Designing a minibinder against an Actinokineospora anti-sigma factor antagonist

The starting design is a 65-residue minibinder that lays its second and third helices against a largely nonpolar patch on its target, an anti-sigma factor antagonist from Actinokineospora.

Target: MPGAGIDVSSEETSSHLIARFAGELDLATAPVARAALDDAVRAVGGRHLVVDLTGLTFLGSPGLGLLVNAWGRCAGGGAPFTVVAPPGGAPHRVLEVTGLIGSITVVEGVWEVVGSEAIDPPGQ

Starting binder: SIERFYELFRRLKKKESKKESSAIVKFLIDLLKSILDDYSENGNTSEPVERFIERLFEKIYELLA

Structure prediction before any mutation:
């Protein structure tokens, strides 16, 4: 799906499950994102769920609702929950406007949560 | 409970209908509805999310004041 819609992927370590989203998360793509987040929450166990929004160019209220749903399920199950949203990106602005950034852990990059073991730093 | 939040949501929508509301207020109301609809399907919310829902209500009321 070039340039439109949403791309989802995941990767795991012993301590983390990383769910990545790229493209646009809106009413039309929310069902795909919901399925991916449901899978991630069911698979995470007690590990740290990391939702990486670095690649999103749009995040609407349906998508934010999915994040809140995943957050609530992790809180109930004892899994730490973190969102990756670089400053200046569309998701970060929406997290600020809604006040969600004050309620959940938001970091600038995946390395802040998993360190260098899970991914190579830029320019390694 | 979810039913308490839907009752509060109806009251909020009534207040919004009596005022000219901004794009940010409309976005926050859409978000709030999305959150409540998801939880009506699941039957329960966690305490942190309930506190966030309450803060969303407060924020919207403040913006409508």
């Amino acid at each position: 799906m070039p340039g439109a819609g949403i791309d989802v992927s995941s990767e795991e370590t012993s301590s983390h499950l990383i769910a990545r989203f790229a493209g646009e998360l809106d009413l039309a793509t929310a069902p795909v994102a919901r399925a991916a987040l449901d899978d991630a929450v069911r698979a995470v166990g007690g590990r740290h769920l990391v939702v990486d929004l670095t690649g999103l160019t749009f995040l609407g209220s349906p998508g934010l609702g999915l994040l809140v749903n995943a957050w609530g399920r992790c809180a109930g199950g004892g899994a730490p929950f973190t969102v990756v949203a670089p400053p200046g990106g569309a998701p970060h602005r929406v997290l600020e406007v809604t006040g969600l950034i004050g309620s959940i852990t938001v970091v600038e990059g995946v390395w802040e949560v998993v360190g260098s073991e899970a991914i190579d730093p830029p320019g390694q | 409970s979810i039913e308490r939040f839907y009752e509060l949501f109806r009251r909020l929508k009534k207040k919004e209908s009596k005022k000219e509301s901004s794009a940010i207020v409309k976005f926050l109301i859409d978000l709030l509805k999305s959150i409540l609809d998801d939880y009506s399907e699941n039957g329960n919310t966690s305490e942190p999310v309930e506190r966030f829902i309450e803060r969303l209500f407060e924020k919207i009321y403040e913006l409508l004041a």

Along binder helix 2, Ile24, Phe27, Leu28 and Leu31 cover the target around Ser61, Leu64, Val97 and Thr98, and Ile35 meets target Val68. The binder's loop residue Ser46 rests on target Gly72. From helix 3, Pro48, Val49 and Phe52 gather around target Trp71, while Arg55 hydrogen-bonds to target Ser103.

All structures and effects on binding here are computed, not measured. Each mutant is built on the best design so far, called the baseline, and compared with it.

1. How should Asn42→Thr be categorised: affinity-enhancing, affinity-reducing or affinity-neutral? Prediction: affinity-neutral. Asn42, on binder helix 2, only grazes target Asn69, and threonine makes no lasting contact. There seems to be little to lose here, and the starting design remains the baseline.

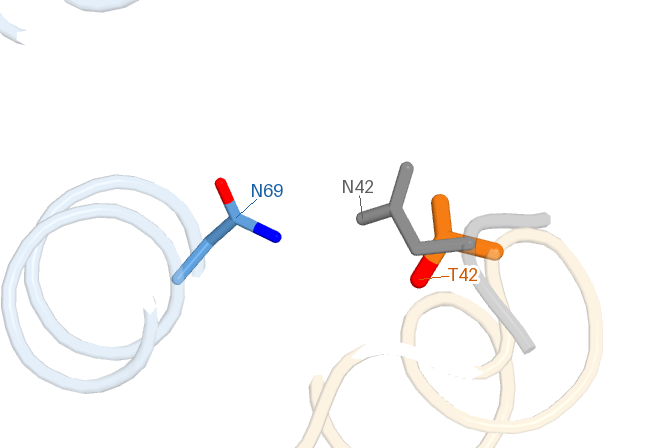
Asn42→Thr beside target Asn69, with the old side chain in gray, the new one in orange and the target in blue. Dashes in these pictures mark polar contacts in a single prediction; the discussion ignores those that don't recur across predictions.

2. Is the Ser34→His mutant going to bind the target worse? Prediction: no, better. Serine on helix 2 scarcely reaches target Ser61 and Pro62, whereas histidine settles against both. Binder Asp38 also gains a salt bridge to target Arg34. The ring probably helps by covering surface that serine is too short to use. His34 joins the baseline.

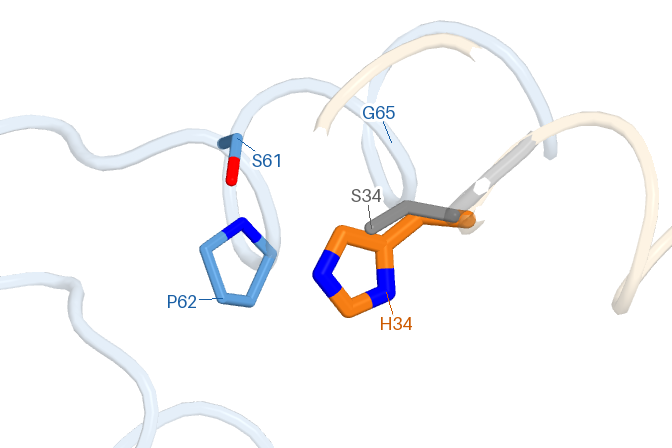
Ser34→His with target Ser61, Pro62 and Gly65.

3. True or false: relative to the baseline, Val49→Ala would favor binding. Prediction: false; it would strongly disfavor binding. Valine on helix 3 touches both Val68 and Trp71 of the target, but alanine keeps only Trp71. Removing two methyl groups likely leaves a gap in the nonpolar packing, and a new hydrogen bond from binder Asp30 to target Ser61 does not compensate.

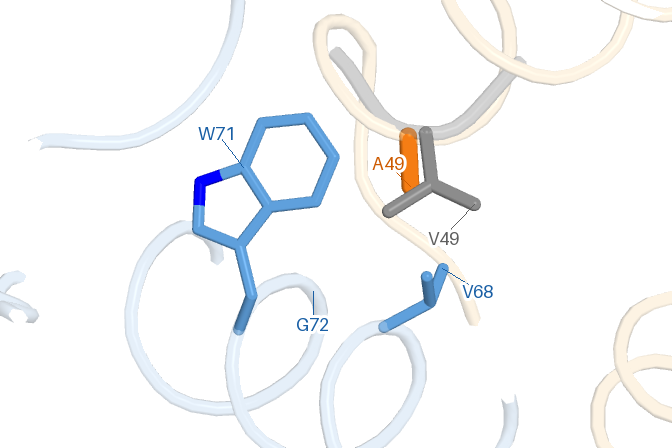
Val49→Ala with target Val68, Trp71 and Gly72.

4. Do Leu31→Ser, Ile35→Phe and Arg55→Ser together enhance affinity, reduce it or leave it alone? Prediction: they reduce it greatly. Ser31 gives up leucine's packing against target Leu64 and Thr98, and Ser55 loses the hydrogen bond to target Ser103. Phe35 spreads from target Val68 onto Leu64 and Gly65, while the salt bridge to target Arg34 disappears. Lost packing and an awkwardly large ring are both plausible causes, which this mutant cannot separate.

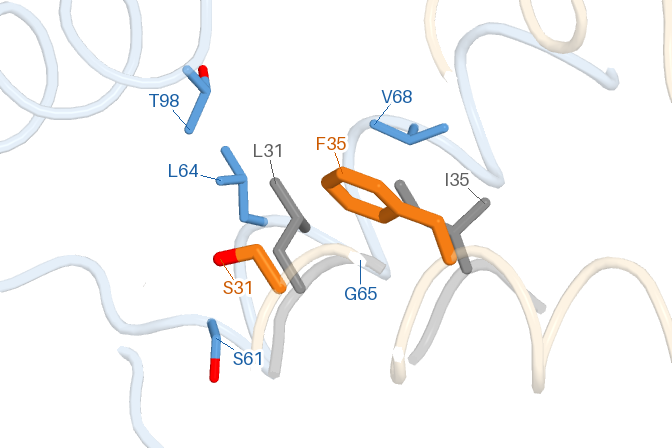
Ile35→Phe and Leu31→Ser with target Ser61, Leu64, Gly65, Val68 and Thr98.

5. Will a mutant carrying Ile24→Gln, Ile35→Val and Ser46→Arg bind worse? Prediction: yes, much worse. Gln24 still meets target Val97, Val35 still meets target Val68, and Arg46 reaches beyond target Gly72 to Ala75 and Gly76. The contacts alone do not explain the drop, though trading two isoleucines for a polar residue and a smaller one may bury less nonpolar surface.

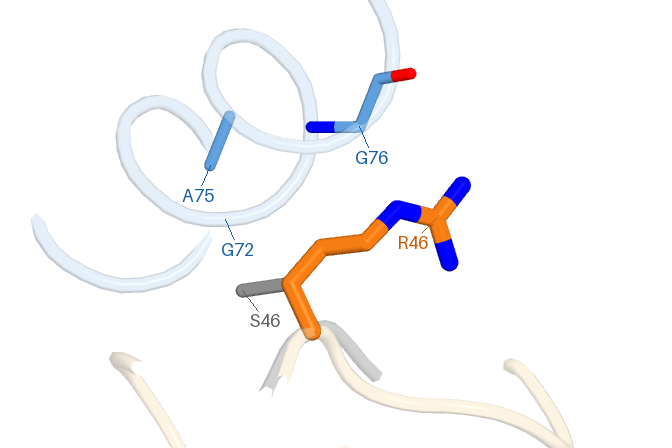
Ser46→Arg with target Gly72, Ala75 and Gly76.

6. True or false: Val49→Met would improve on the baseline's binding. Prediction: false; binding would be far weaker. Methionine keeps valine's partners, target Val68 and Trp71, but binder Ser46 leaves target Gly72 as binder Asn42 picks up target Arg73. The longer side chain may fit poorly in a space that suits compact valine, even while touching the same residues.

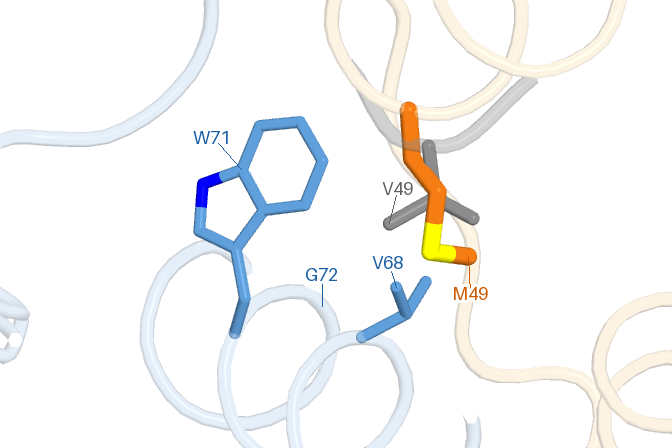
Val49→Met with target Val68, Trp71 and Gly72.

7. Is Leu31→Ala affinity-enhancing, affinity-reducing or affinity-neutral? Prediction: affinity-neutral. This helix 2 position keeps target Leu64 and exchanges Thr98 for Ser61. Binder Phe27 loses target Leu64 and Thr98, and binder Ser46 loses target Gly72, but binder Asp38 gains packing against target Gly65 and hydrogen bonds with Asn69 and the Leu66 backbone. The gains and losses appear to cancel, and the baseline keeps Leu31.

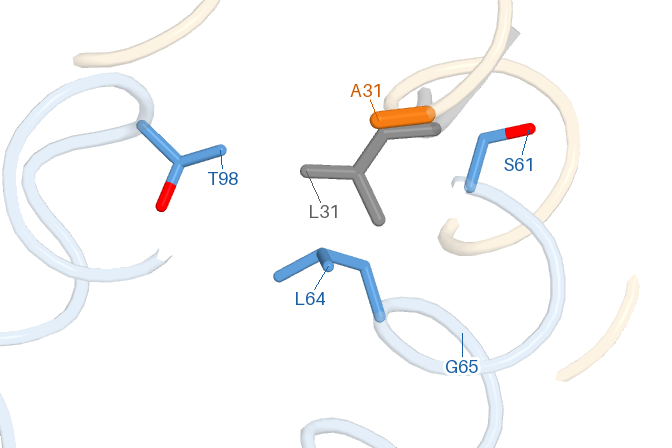
Leu31→Ala with target Ser61, Leu64, Gly65 and Thr98.

8. Is the combination of Asn42→Phe, Ser46→Gly and Val49→Leu going to bind worse? Prediction: yes, worse. Phe42 lies against target Asn69, but Gly46 lets go of target Gly72, and Leu49 holds target Trp71 without Val68. Binder Arg55 also loses its hydrogen bond. The earlier replacements of Val49 make leucine a reasonable suspect, although its effect is not isolated.

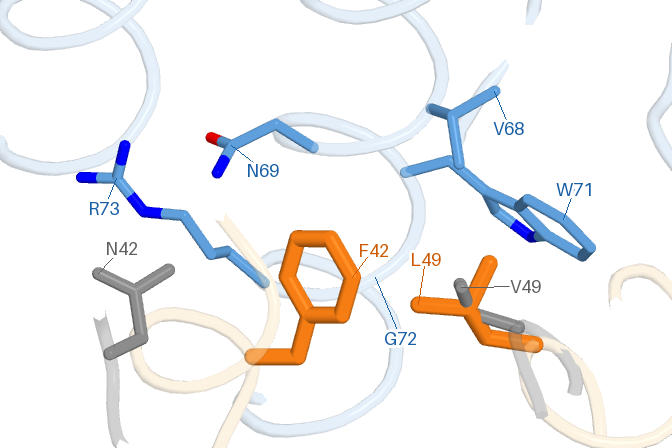
Val49→Leu and Asn42→Phe with target Val68, Asn69, Trp71, Gly72 and Arg73.

9. True or false: Phe27→Met, Leu28→Lys and Leu31→Ile would together favor binding. Prediction: false; they would disfavor it heavily. Phe27 on helix 2 spans target Gly60, Ser61, Leu64, Val94 and Thr98, whereas methionine reaches only Val97. Lys28 exchanges packing against target Thr98 for a hydrogen bond to the Val97 backbone, and Ile31 keeps leucine's partners while adding target Ser61. Losing the broad aromatic contact is a likely cause, but the other replacements may contribute.

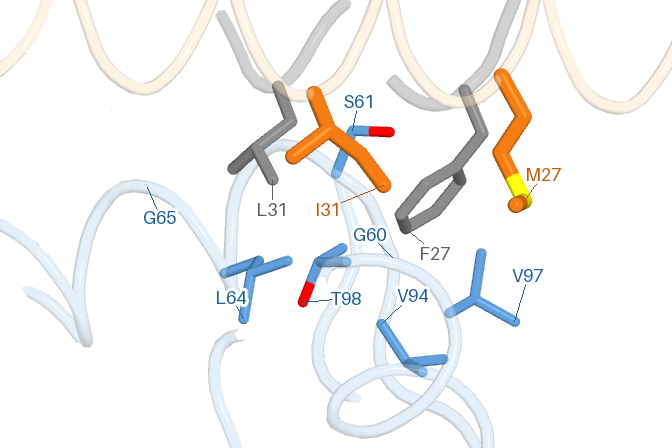
Phe27→Met and Leu31→Ile with target Gly60, Ser61, Leu64, Val94, Val97 and Thr98.

10. Which category fits Arg55→Lys: enhancing, reducing or neutral for affinity? Prediction: neutral. Lysine preserves the positive charge on helix 3 but only brushes target Ser103, to which arginine makes a hydrogen bond. That bond apparently contributes little. Arg55 stays in the baseline.

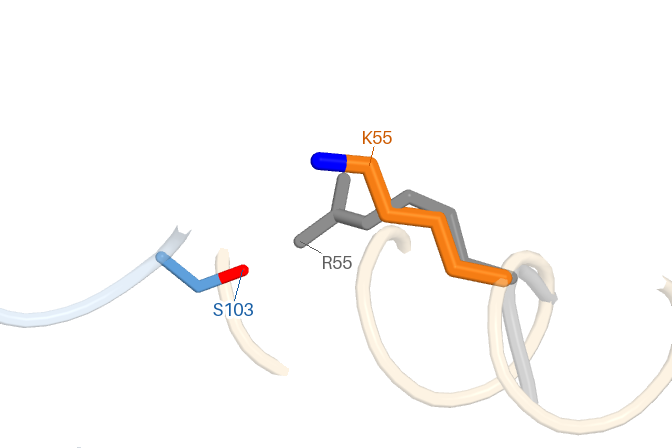
Arg55→Lys with target Ser103.

11. Will the Pro48→Gly mutant bind the target worse? Prediction: no, about equally. Proline, early in helix 3, leans on target Trp71. Glycine hardly reaches that ring, and binder Ser46 slips off target Gly72. Both contacts therefore seem secondary, and the baseline is unchanged.

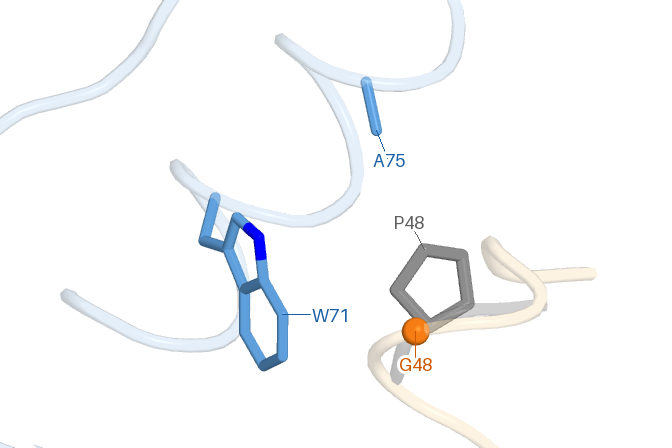
Pro48→Gly with target Trp71 and Ala75.

12. True or false: combining Leu28→Gln, His34→Tyr and Ile35→Met would favor binding. Prediction: false; it would disfavor binding. Gln28 adds target Val97 to Thr98, Tyr34 keeps target Ser61 and Pro62, and Met35 keeps target Val68. Binder Asp38 trades its salt bridge with target Arg34 for a hydrogen bond to Asn69, and binder Lys59 bonds to the backbone of target Val97. With so much preserved, the contacts point to no clear cause.

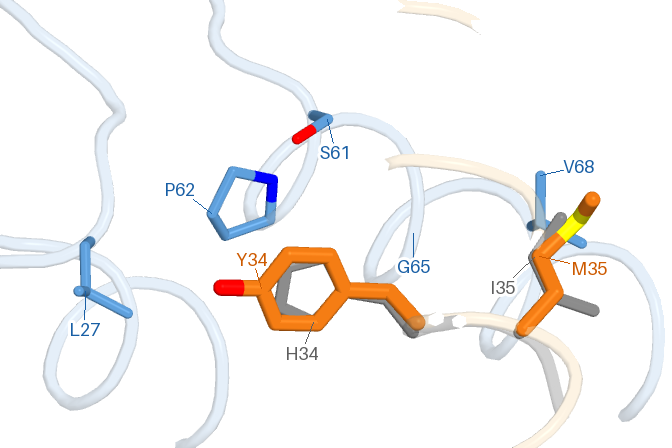
His34→Tyr and Ile35→Met with target Leu27, Ser61, Pro62, Gly65 and Val68.

13. Taken together, are Leu31→Thr, Ile35→Leu and Ser46→Ile affinity-enhancing, affinity-reducing or affinity-neutral? Prediction: affinity-reducing. Thr31 keeps target Leu64 and hydrogen-bonds to Ser61, but loses Thr98. Leu35 stays on target Val68, and Ile46 adds target Ala75. Binder Phe27 loses target Leu64 and Thr98, though it does so without net cost in the Leu31→Ala mutant. Polarity at binder position 31 or altered shape at 35 or 46 may matter more.

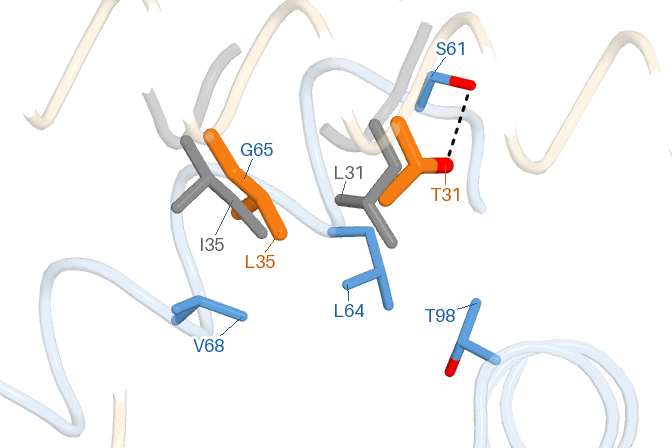
Leu31→Thr and Ile35→Leu with target Ser61, Leu64, Gly65, Val68 and Thr98.

14. Is a mutant with only Ile35→Phe going to bind worse? Prediction: yes, far worse. The ring abandons target Val68 for Leu64 and Gly65. Along the same helix, binder Phe27 loses target Leu64 and Thr98, and binder His34 loses target Pro62, suggesting that the extra bulk disturbs how helix 2 sits. This replacement could by itself account for much of the predicted loss in mutant 4.

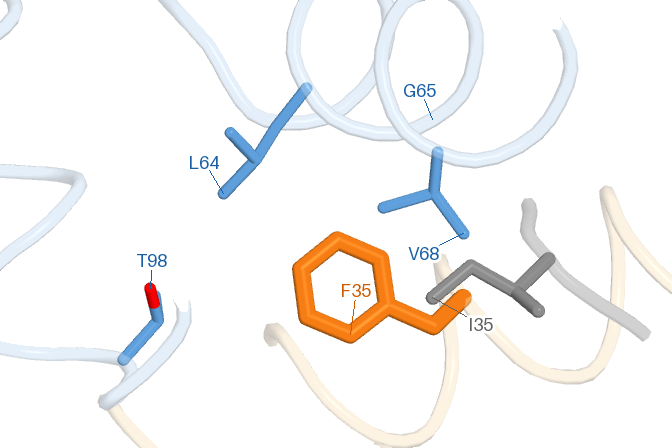
Ile35→Phe with target Leu64, Gly65, Val68 and Thr98.

15. True or false: relative to the baseline, Ala23→Pro, Leu31→Ala and Asp38→Leu would favor binding. Prediction: true. Leu38 on helix 2 gives up aspartate's salt bridge and lies against target Gly65, Leu66 and Asn69. Binder Glu41 takes over the pairing with target Arg34, binder Asn42 hydrogen-bonds to target Asn69, and binder Phe52 gains target Val68. Position 23 makes no lasting contact before or after, and Ala31, again on target Ser61 and Leu64, is predicted to be neutral alone. Nonpolar packing by Leu38 is thus a plausible explanation, though untested separately. All three replacements enter the baseline.

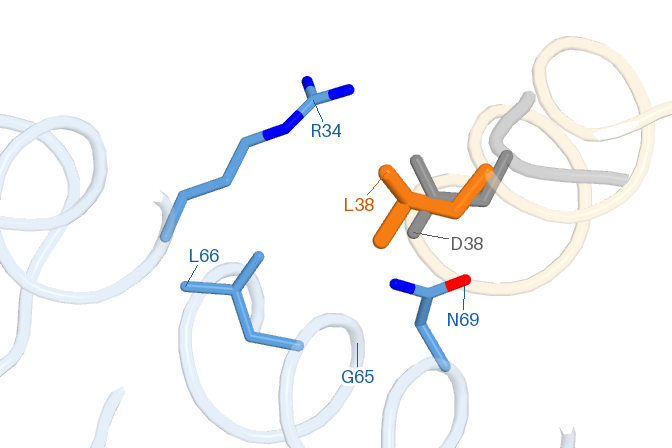
Asp38→Leu with target Arg34, Gly65, Leu66 and Asn69.

16. Do Asp30→Trp, Pro48→Asn and Val49→Trp jointly enhance affinity, reduce it or leave it unchanged? Prediction: they reduce it sharply. Trp30 covers target Ser61 and Pro62, where aspartate only skims Ser61, and Asn48 stays against target Trp71. Trp49, however, keeps target Val68 while losing Trp71, and binder Asn42, Ser46 and Phe52 all give up interactions. Tryptophan is probably too large for valine's place, although the blame cannot be assigned to it alone.

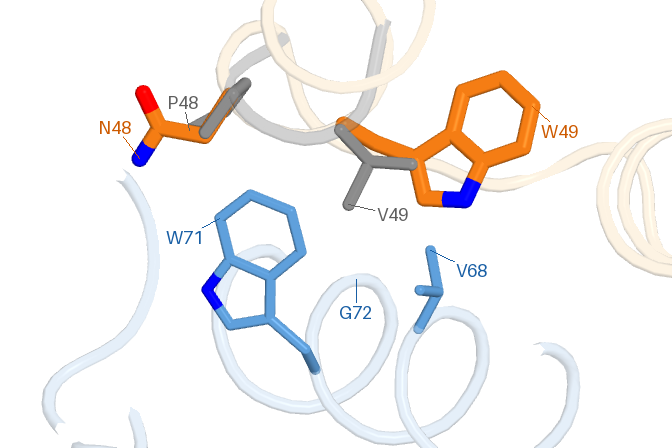
Val49→Trp and Pro48→Asn with target Val68, Trp71 and Gly72.

17. Will Ala31→Gly, His34→Asp and Ile35→Leu make the design bind worse? Prediction: yes, worse. Gly31 has only fleeting contact with target Ser61, Leu64 and Gly65, and Asp34 largely loses histidine's hold on target Ser61 and Pro62. Leu35 still meets target Val68. Thinner packing along helix 2 may explain the result, perhaps together with the changed branching at position 35.

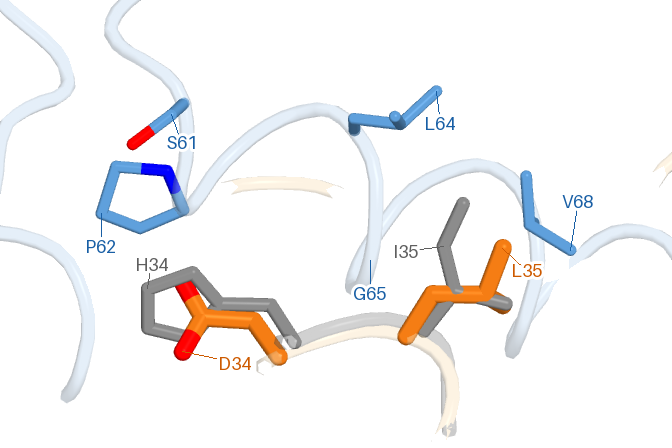
His34→Asp and Ile35→Leu with target Ser61, Pro62, Leu64, Gly65 and Val68.

The best design overall is mutant 15, which carries Ala23→Pro, Leu31→Ala, Ser34→His and Asp38→Leu. It is predicted to bind far better than the starting design, and its interface is modelled with confidence.

Final binder: SIERFYELFRRLKKKESKKESSPIVKFLIDALKHILDLYSENGNTSEPVERFIERLFEKIYELLA

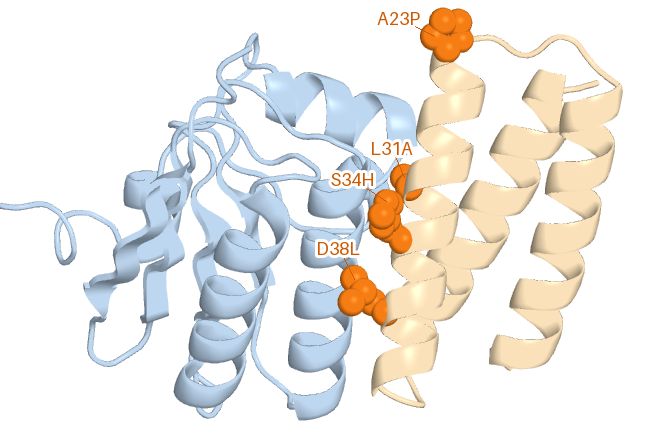
The final complex, with the target in pale blue, the binder in pale orange and the side chains that differ from the start as orange spheres.

Against this target, the predictions favor closely fitted nonpolar side chains around its Val68 and Trp71. On the binder, that means compact, beta-branched Ile35 and Val49, alongside Phe52, which is never varied here. Every mutant that alters position 35 or 49 fares worse, and single replacements argue directly against phenylalanine at 35 and against both alanine and methionine at 49.

Around target Ser61, the predictions favor rings on the binder: histidine at 34 and, on less direct evidence, phenylalanine at 27. They also favor the combination that puts binder Leu38 over target Gly65 and Leu66, with binder Glu41 and Asn42 supplying polar partners for target Arg34 and Asn69.

There is more latitude elsewhere on the binder, where alanine at 31, threonine at 42, glycine at 48 and lysine at 55 are each predicted to be neutral on the baseline tested. The main thing to avoid is sacrificing the central nonpolar fit for extra reach or a new hydrogen bond, since added contacts often accompany weaker predicted binding.